Nanobody variants against a bacterial CBS domain protein

The site on this CBS domain-containing protein from Gammaproteobacteria poses a mixed chemical problem. Nonpolar side chains lie among acidic, basic and neutral polar groups on a strand, a helix and nearby loops, so a binder must cover the former without leaving the latter short of partners. All structures and binding effects here are predictions, drawn from assessing modelled interfaces rather than from measurement.

Target sequence: MSKGTIKTVKDVMNQNFCRVDGLLTVEDAVTLMQRSNARVLIVNKRDEQDEYGILLLSDIAKKVLAKNLSPERVNIYEIMSKPALCIRSQMQIRFCARLFNKFGLAVAPVVDKEDDIIGVINYDDLVLSGLPNL

Starting nanobody: EVQLVESGGGLVQPGRSLTLSCAASGFTIIGSSMGWYRQAPGKQRELVALINPLRTEYADSVKGRFTISRDNAKNSIYLQMNSLRPEDTALYYCAKLIGIVNYFDSAKPDYWGQGTQVTVSS

Computed backbone of the complex, before any changes:
Amino acid sequence: MSKGTIKTVKDVMNQNFCRVDGLLTVEDAVTLMQRSNARVLIVNKRDEQDEYGILLLSDIAKKVLAKNLSPERVNIYEIMSKPALCIRSQMQIRFCARLFNKFGLAVAPVVDKEDDIIGVINYDDLVLSGLPNL
Amino acid sequence: EVQLVESGGGLVQPGRSLTLSCAASGFTIIGSSMGWYRQAPGKQRELVALINPLRTEYADSVKGRFTISRDNAKNSIYLQMNSLRPEDTALYYCAKLIGIVNYFDSAKPDYWGQGTQVTVSS
């Protein structure tokens, strides 16, 4: 029982993502998403000095489908966003919504204190899971 | 919380077969990369098989003898081990891997089970 319970990104984030290697083809990425719950791909760091990447369905639509490119000939690193703008798990959802609005984000990886990916956060999470009883 | 629980280990004679099981909880295996590792006495833990939504891959030492498989409904993976040899004696671990990897040697474990002992001896 809490009076004015603070909701954080960790409280509402989802697990509909997979971590992938950047050398995956777009064809493989589509197959992976068809065969799993993933709707967002997080591209792993190659080493300690690297940053995460993120690939959205809209990236594939805009950069491959719209351009009539062959999905089997395009690697996801060629079309991903890197660095991904990651959200800390303990951020309050109100601030996350402000960041999304300010930077034009629709989805972001969620990281813990060790910079490990523990989820993804999108507007559905913020509004449908976060807003009720806030 | 991620939990991985192995079962099915035991003592078997060379040439015989054994099936290991790993029940996963706290996540769905559908979107995950999973692996079986083993650690023989005095040796480093090594990846023997991996499975993800795209493919399966095997260490050269077990290729053709071991088969990894998945049952999405039971949220479990299996390792069918045929034609067992004394060299396969090890503690076998189920692991959830970081990401979907294109290369066997790039696999990185995130979470481990407690392990199940396989002993191949006459």
């Amino acid at each position: 029982m809490s009076k004015g319970t603070i909701k954080t990104v960790k409280d509402v984030m989802n697990q509909n993502f997979c971590r992938v290697d950047g050398l995956l083809t777009v064809e493989d990425a589509v197959t992976l998403m068809q065969r799993s719950n993933a709707r967002v791909l997080i591209v792993n760091k190659r080493d300690e000095q690297d940053e995460y990447g993120i690939l959205l369905l809209s990236d594939i639509a805009k950069k491959v489908l719209a351009k009539n490119l062959s999905p089997e000939r395009v690697n996801i690193y060629e079309i991903m966003s890197k660095p991904a703008l990651c959200i800390r798990s303990q951020m309050q959802i109100r601030f996350c919504a402000r960041l999304f609005n300010k930077f034009g984000l629709a989805v972001a990886p969620v990281v813990d204190k060790e910079d490990d990916i523990i989820g993804v956060i999108n507007y559905d999470d913020l509004v449908l899971s976060g807003l009720p009883n806030l | 919380e991620v939990q991985l629980v192995e079962s099915g280990g035991g003592l078997v004679q060379p040439g015989r077969s054994l099936t290991l099981s790993c029940a996963a909880s706290g996540f769905t295996i559908i979107g995950s990369s999973m692996g079986w590792y083993r650690q023989a006495p005095g040796k480093q833990r090594e990846l023997v098989a991996l499975i993800n939504p795209l493919r399966t891959e095997y260490a050269d030492s077990v290729k053709g003898r071991f088969t990894i498989s998945r049952d999405n409904a039971k949220n479990s993976i299996y390792l069918q081990m045929n034609s067992l040899r004394p060299e396969d004696t090890a503690l076998y671990y189920c692991a959830k891997l970081i990401g979907i990897v294109n290369y066997f040697d790039s696999a990185k474990p995130d979470y481990w089970g407690q392990g199940t002992q396989v002993t191949v001896s006459s």

Numbering is sequential along each chain and follows no antibody scheme. Each candidate alters the parent sequence, meaning the best design so far.

The first candidate changes the binder's proline 53 to phenylalanine in CDR2. The proline rests against target Leu32 and makes a backbone hydrogen bond with Arg35. The candidate ranks worse. It has no reliable modelled pose, so crowding by the larger ring is only a possible explanation.

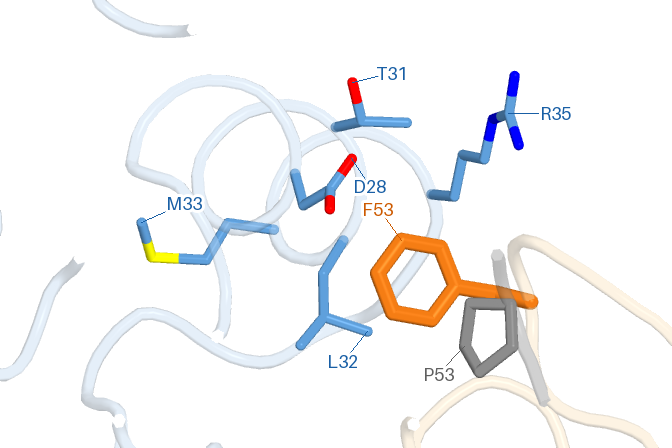
Proline 53 to phenylalanine, overlaid on the parent pose, with the old side chain gray, the new one orange and target residues, including Leu32 and Arg35, blue. These views use one predicted model apiece and draw its polar contacts as dashes; a bond that most other predictions lack is treated as absent in the text.

In CDR3, isoleucine 100 to leucine alters a residue that touches target Val20 and Leu32 and pairs its backbone with those of Arg19 and Asp21. This comes out far behind in the prediction. No dependable placement emerges, suggesting that side-chain shape matters even at constant size.

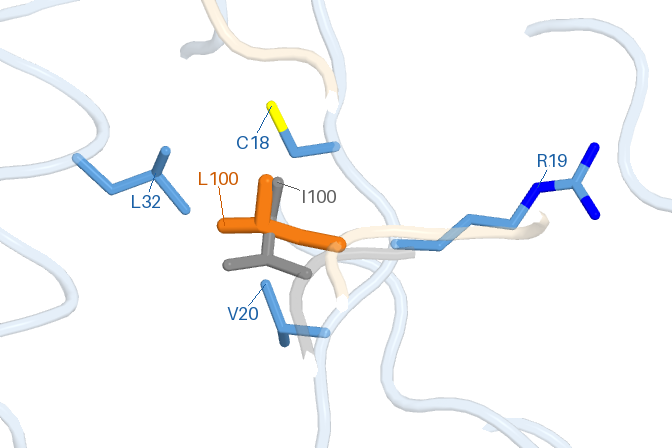
Isoleucine 100 to leucine, overlaid on the parent pose beside target Cys18, Arg19, Val20 and Leu32.

Leucine 54 to tyrosine replaces a CDR2 side chain lying against Asp28, Thr31 and Leu32 on the target helix. It ranks far worse, and its position on the target is uncertain. The rigid ring may be too bulky here.

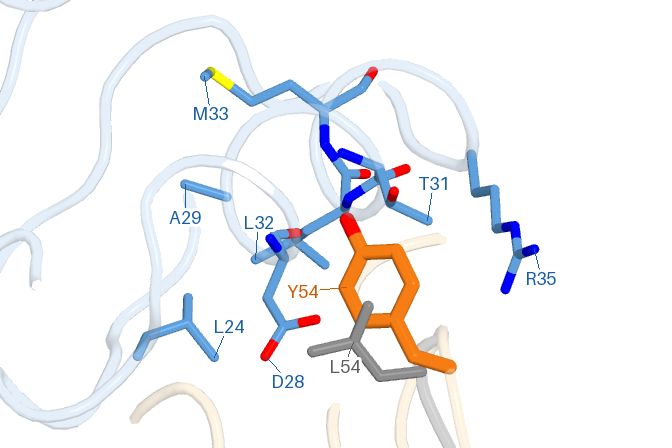
Leucine 54 to tyrosine, overlaid on the parent pose near target Asp28, Thr31, Leu32 and Arg35.

Leucine 54 to aspartate puts a short acid at the same helix contact. The candidate falls behind, again without a trustworthy pose. Lost nonpolar contact and repulsion from target Asp28 are both plausible causes.

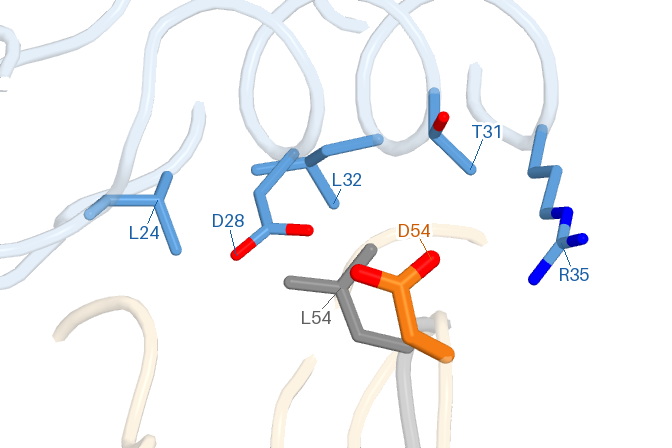
Leucine 54 to aspartate, overlaid on the parent pose near target Asp28, Thr31 and Leu32.

Isoleucine 98 to asparagine changes a CDR3 residue that only grazes target Arg19 and Asn44. It ranks better and becomes the parent sequence. Asn98 hydrogen-bonds to Arg19 and makes a backbone hydrogen bond with Asn44, so an amide seems to suit these polar neighbours in this setting.

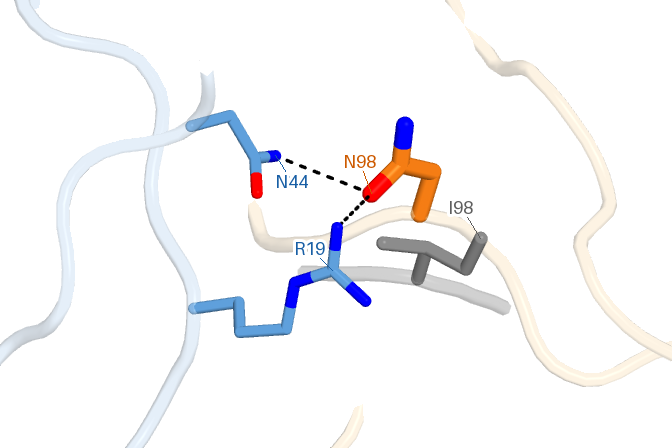
Isoleucine 98 to asparagine, with target Arg19 and Asn44.

Further along CDR3, asparagine 102 to phenylalanine enlarges a residue in light contact with target Asp21, Leu23, Leu24 and Asp28. The prediction puts it far behind and yields no convincing arrangement. A large hydrophobic ring may fit poorly near the two acids.

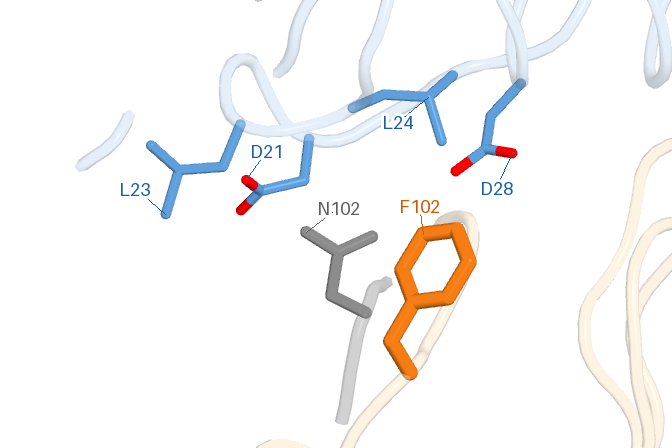
Asparagine 102 to phenylalanine, with target Asp21, Leu23, Leu24 and Asp28.

Isoleucine 100 to lysine brings a positive charge to the binder position that meets target Val20 and Leu32. It ranks far worse. The pose is unresolved, but burying a charge among those nonpolar groups would probably be costly.

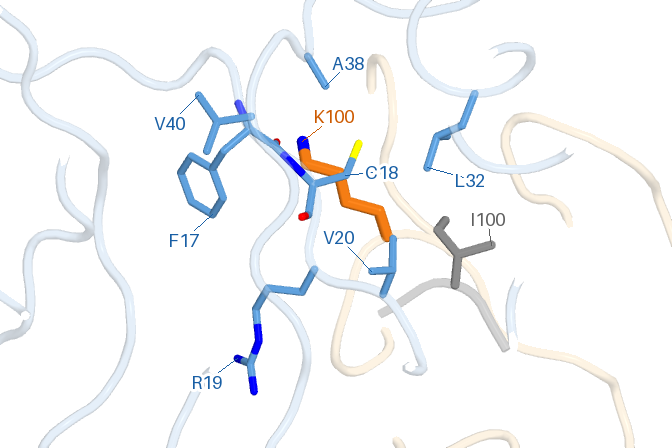
Isoleucine 100 to lysine, overlaid on the parent pose near target Cys18, Val20, Leu32 and Val40.

Isoleucine 100 to methionine offers the same Val20 and Leu32 surface an unbranched, nonpolar chain. This ranks worse. Methionine touches target Cys18, Val20 and Leu32 and keeps the backbone pairing with Arg19, but the pairing with Asp21 disappears, as does the bond from binder Asn98 to target Asn44. Hydrophobicity alone apparently cannot hold the loop in register.

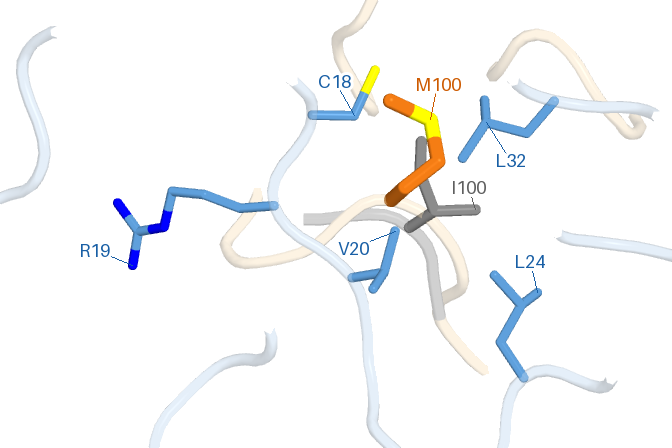
Isoleucine 100 to methionine, with target Cys18, Arg19, Val20, Leu24 and Leu32.

Glycine 99 to glutamate adds a side chain where CDR3 just brushes target Arg19 and Asn44. It comes out ahead and is carried forward. Glu99 lies against target Arg19, Val20 and Asp21 and hydrogen-bonds to Asn44, while binder Leu54 gains contact with target Leu24. These gains seem to outweigh the nearby like charge of Asp21 and the loss of Asn98's bond to Arg19.

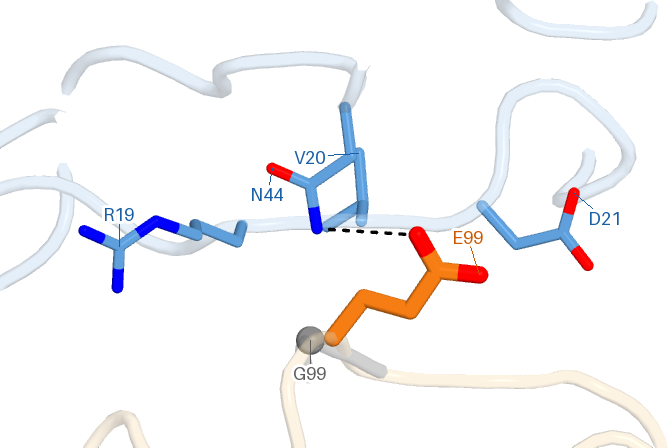
Glycine 99 to glutamate, with target Arg19, Val20, Asp21 and Asn44.

Lysine 96 to proline affects a residue at the base of CDR3 with no persistent target contact. The candidate ranks worse. Proline makes no lasting contact either, yet binder Leu54 loses touch with target Leu24, perhaps through an indirect change in loop shape.

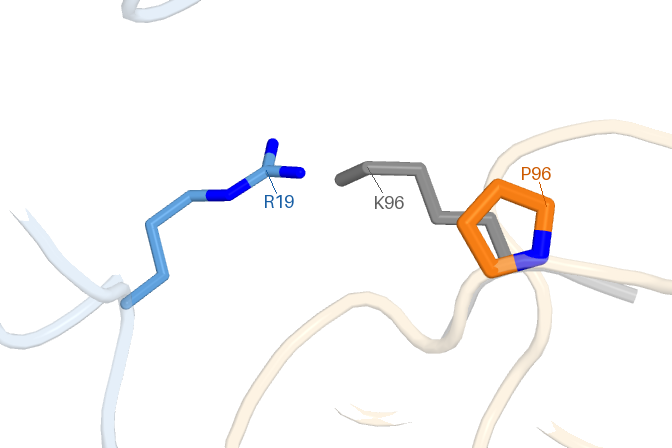
Lysine 96 to proline, with target Arg19.

Proline 53 to glutamine returns to the CDR2 contact with target Leu32 and Arg35. It comes out behind. Glutamine touches both, keeps the backbone hydrogen bond and adds a bond to Arg35's backbone, so the contacts do not explain the result. Proline's rigidity may be what both replacements here lack.

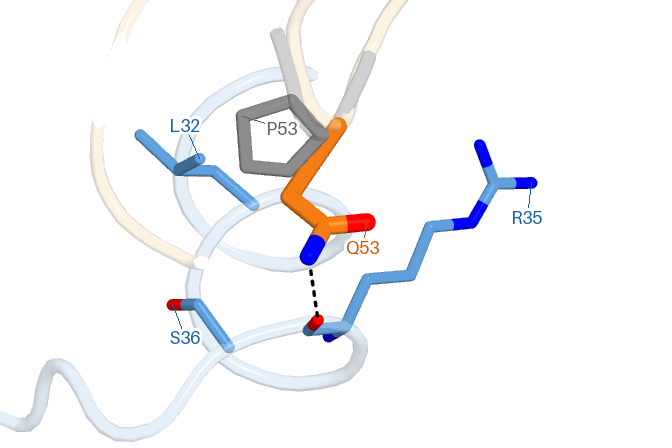
Proline 53 to glutamine, with target Leu32, Arg35 and Ser36.

Serine 106 to histidine changes a CDR3 residue that does not consistently reach the target. The ranking is about level, and the parent sequence stays. Histidine also finds no steady partner, which likely accounts for the indifference.

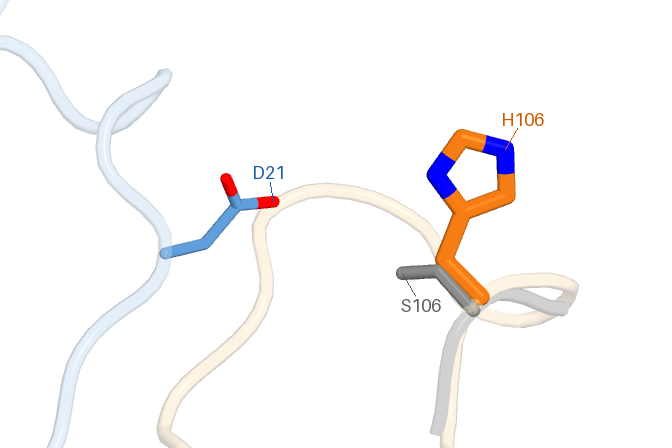
Serine 106 to histidine, with target Asp21.

In CDR1, glycine 31 to asparagine builds out a position that skims target Cys18 and Ser36. It ranks better and joins the parent sequence. Asn31 hydrogen-bonds to the backbones of target Gln15, Asn37 and Ala38 and rests against Cys18 and Asn37. Binder Pro53 also gains packing with target Arg35, and binder Ile100 with Cys18. The amide, both donor and acceptor, probably anchors this edge of the interface.

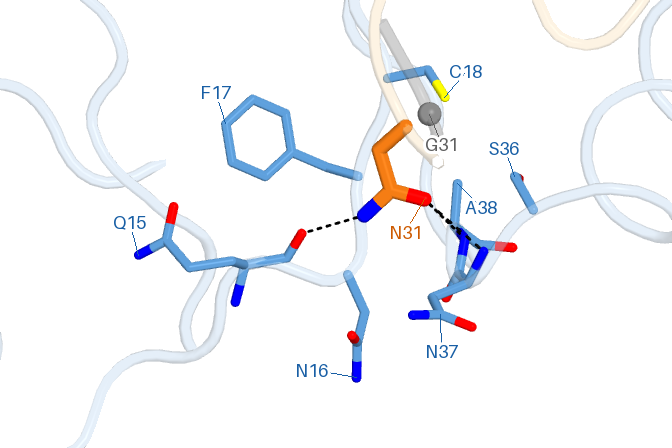
Glycine 31 to asparagine, with target Gln15, Cys18, Ser36, Asn37 and Ala38.

Asparagine 102 to proline removes a binder side chain that now touches target Leu24 and hydrogen-bonds to the backbone of Leu23. The replacement comes out ahead and is kept. Proline gives up that bond and sits against target Asp21 and Leu24. Elsewhere, binder Glu99 gains a salt bridge with target Arg46, Ile100 reaches target Leu24, and Pro53 reaches target Ser36. Unlike phenylalanine, this compact ring may set the loop in a favorable shape.

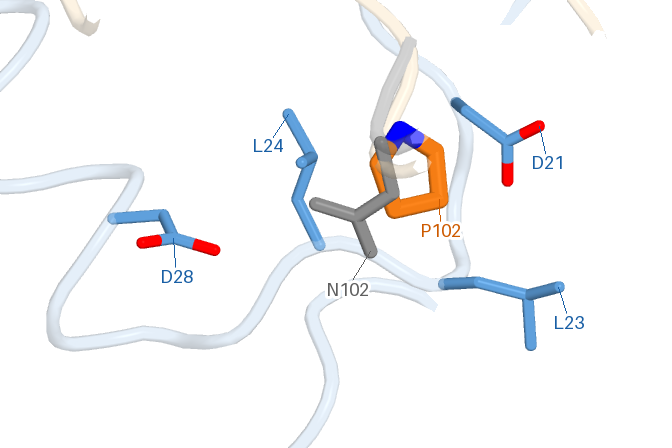
Asparagine 102 to proline, with target Asp21, Leu23, Leu24 and Asp28.

Isoleucine 100 to leucine recurs in this newer parent sequence, where isoleucine touches target Cys18, Leu24 and Leu32 and pairs with the backbones of Arg19 and Asp21. It ranks far worse. Leucine loses the Leu24 contact and the Asp21 pairing, while binder Pro53 and Leu54 lose packing against target Arg35 and Leu24, respectively. Isoleucine's branch next to the backbone may favor the extended shape that strand pairing needs.

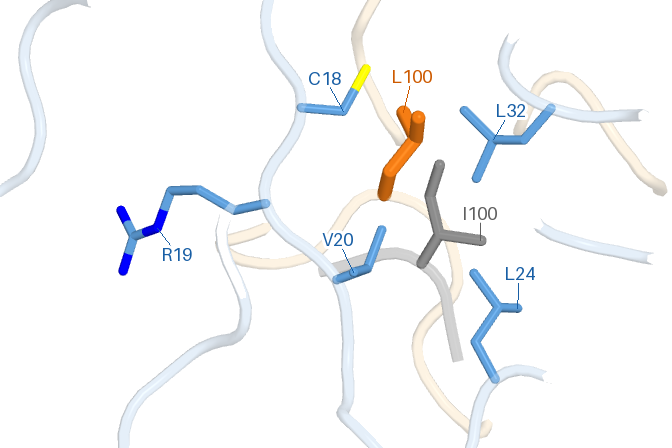
Isoleucine 100 to leucine, with target Cys18, Arg19, Val20, Leu24 and Leu32.

Asparagine 98 to isoleucine restores the binder's starting residue at a position that makes a backbone hydrogen bond with target Asn44. The two rank about the same, and asparagine stays. Isoleucine has only marginal contact with target Arg19 and Asn44. The position may matter less now that binder Glu99 engages both.

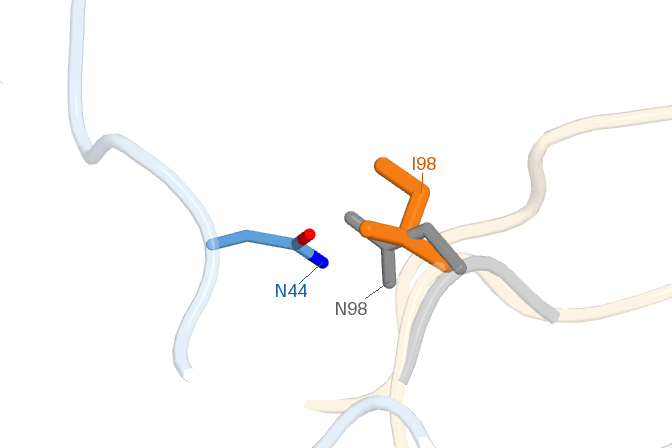
Asparagine 98 to isoleucine, with target Asn44.

The best design overall combines glycine 31 to asparagine, isoleucine 98 to asparagine, glycine 99 to glutamate and asparagine 102 to proline. It ranks far better than the start, and its interface is predicted with confidence.

Final nanobody: EVQLVESGGGLVQPGRSLTLSCAASGFTIINSSMGWYRQAPGKQRELVALINPLRTEYADSVKGRFTISRDNAKNSIYLQMNSLRPEDTALYYCAKLNEIVPYFDSAKPDYWGQGTQVTVSS

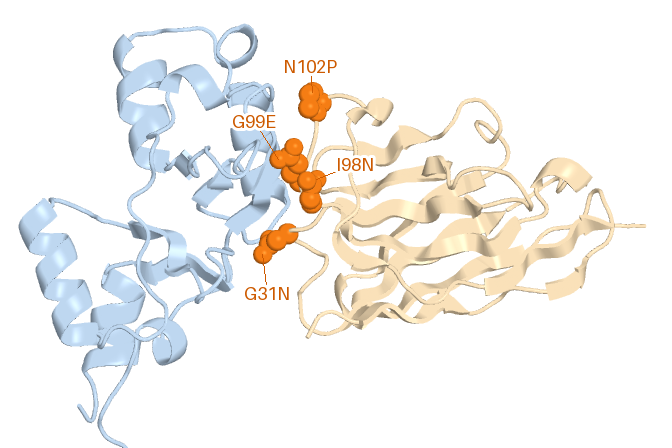
The whole final complex, with the target pale blue, the binder pale orange and side chains that differ from the start as orange spheres.

The predictions favor a binder with a precisely shaped nonpolar centre. Isoleucine at 100 pairs with the target's backbone at Arg19 and Asp21 while covering Cys18, Leu24 and Leu32, and proline at 53 and leucine at 54 fit the target helix. Around that centre, they favor an amide at binder position 31 for the target's loop backbones, glutamate at 99 for target Asn44 and Arg46, and proline at 102. Asparagine at 98 helps in the starting context but later appears dispensable, and position 106 accepts serine or histidine.

The predictions argue against the aromatic replacements tried at binder positions 53, 54 and 102, glutamine at 53, aspartate at 54 and proline at 96. Position 100 looks especially selective, since lysine, methionine and even the isomeric leucine all rank below isoleucine.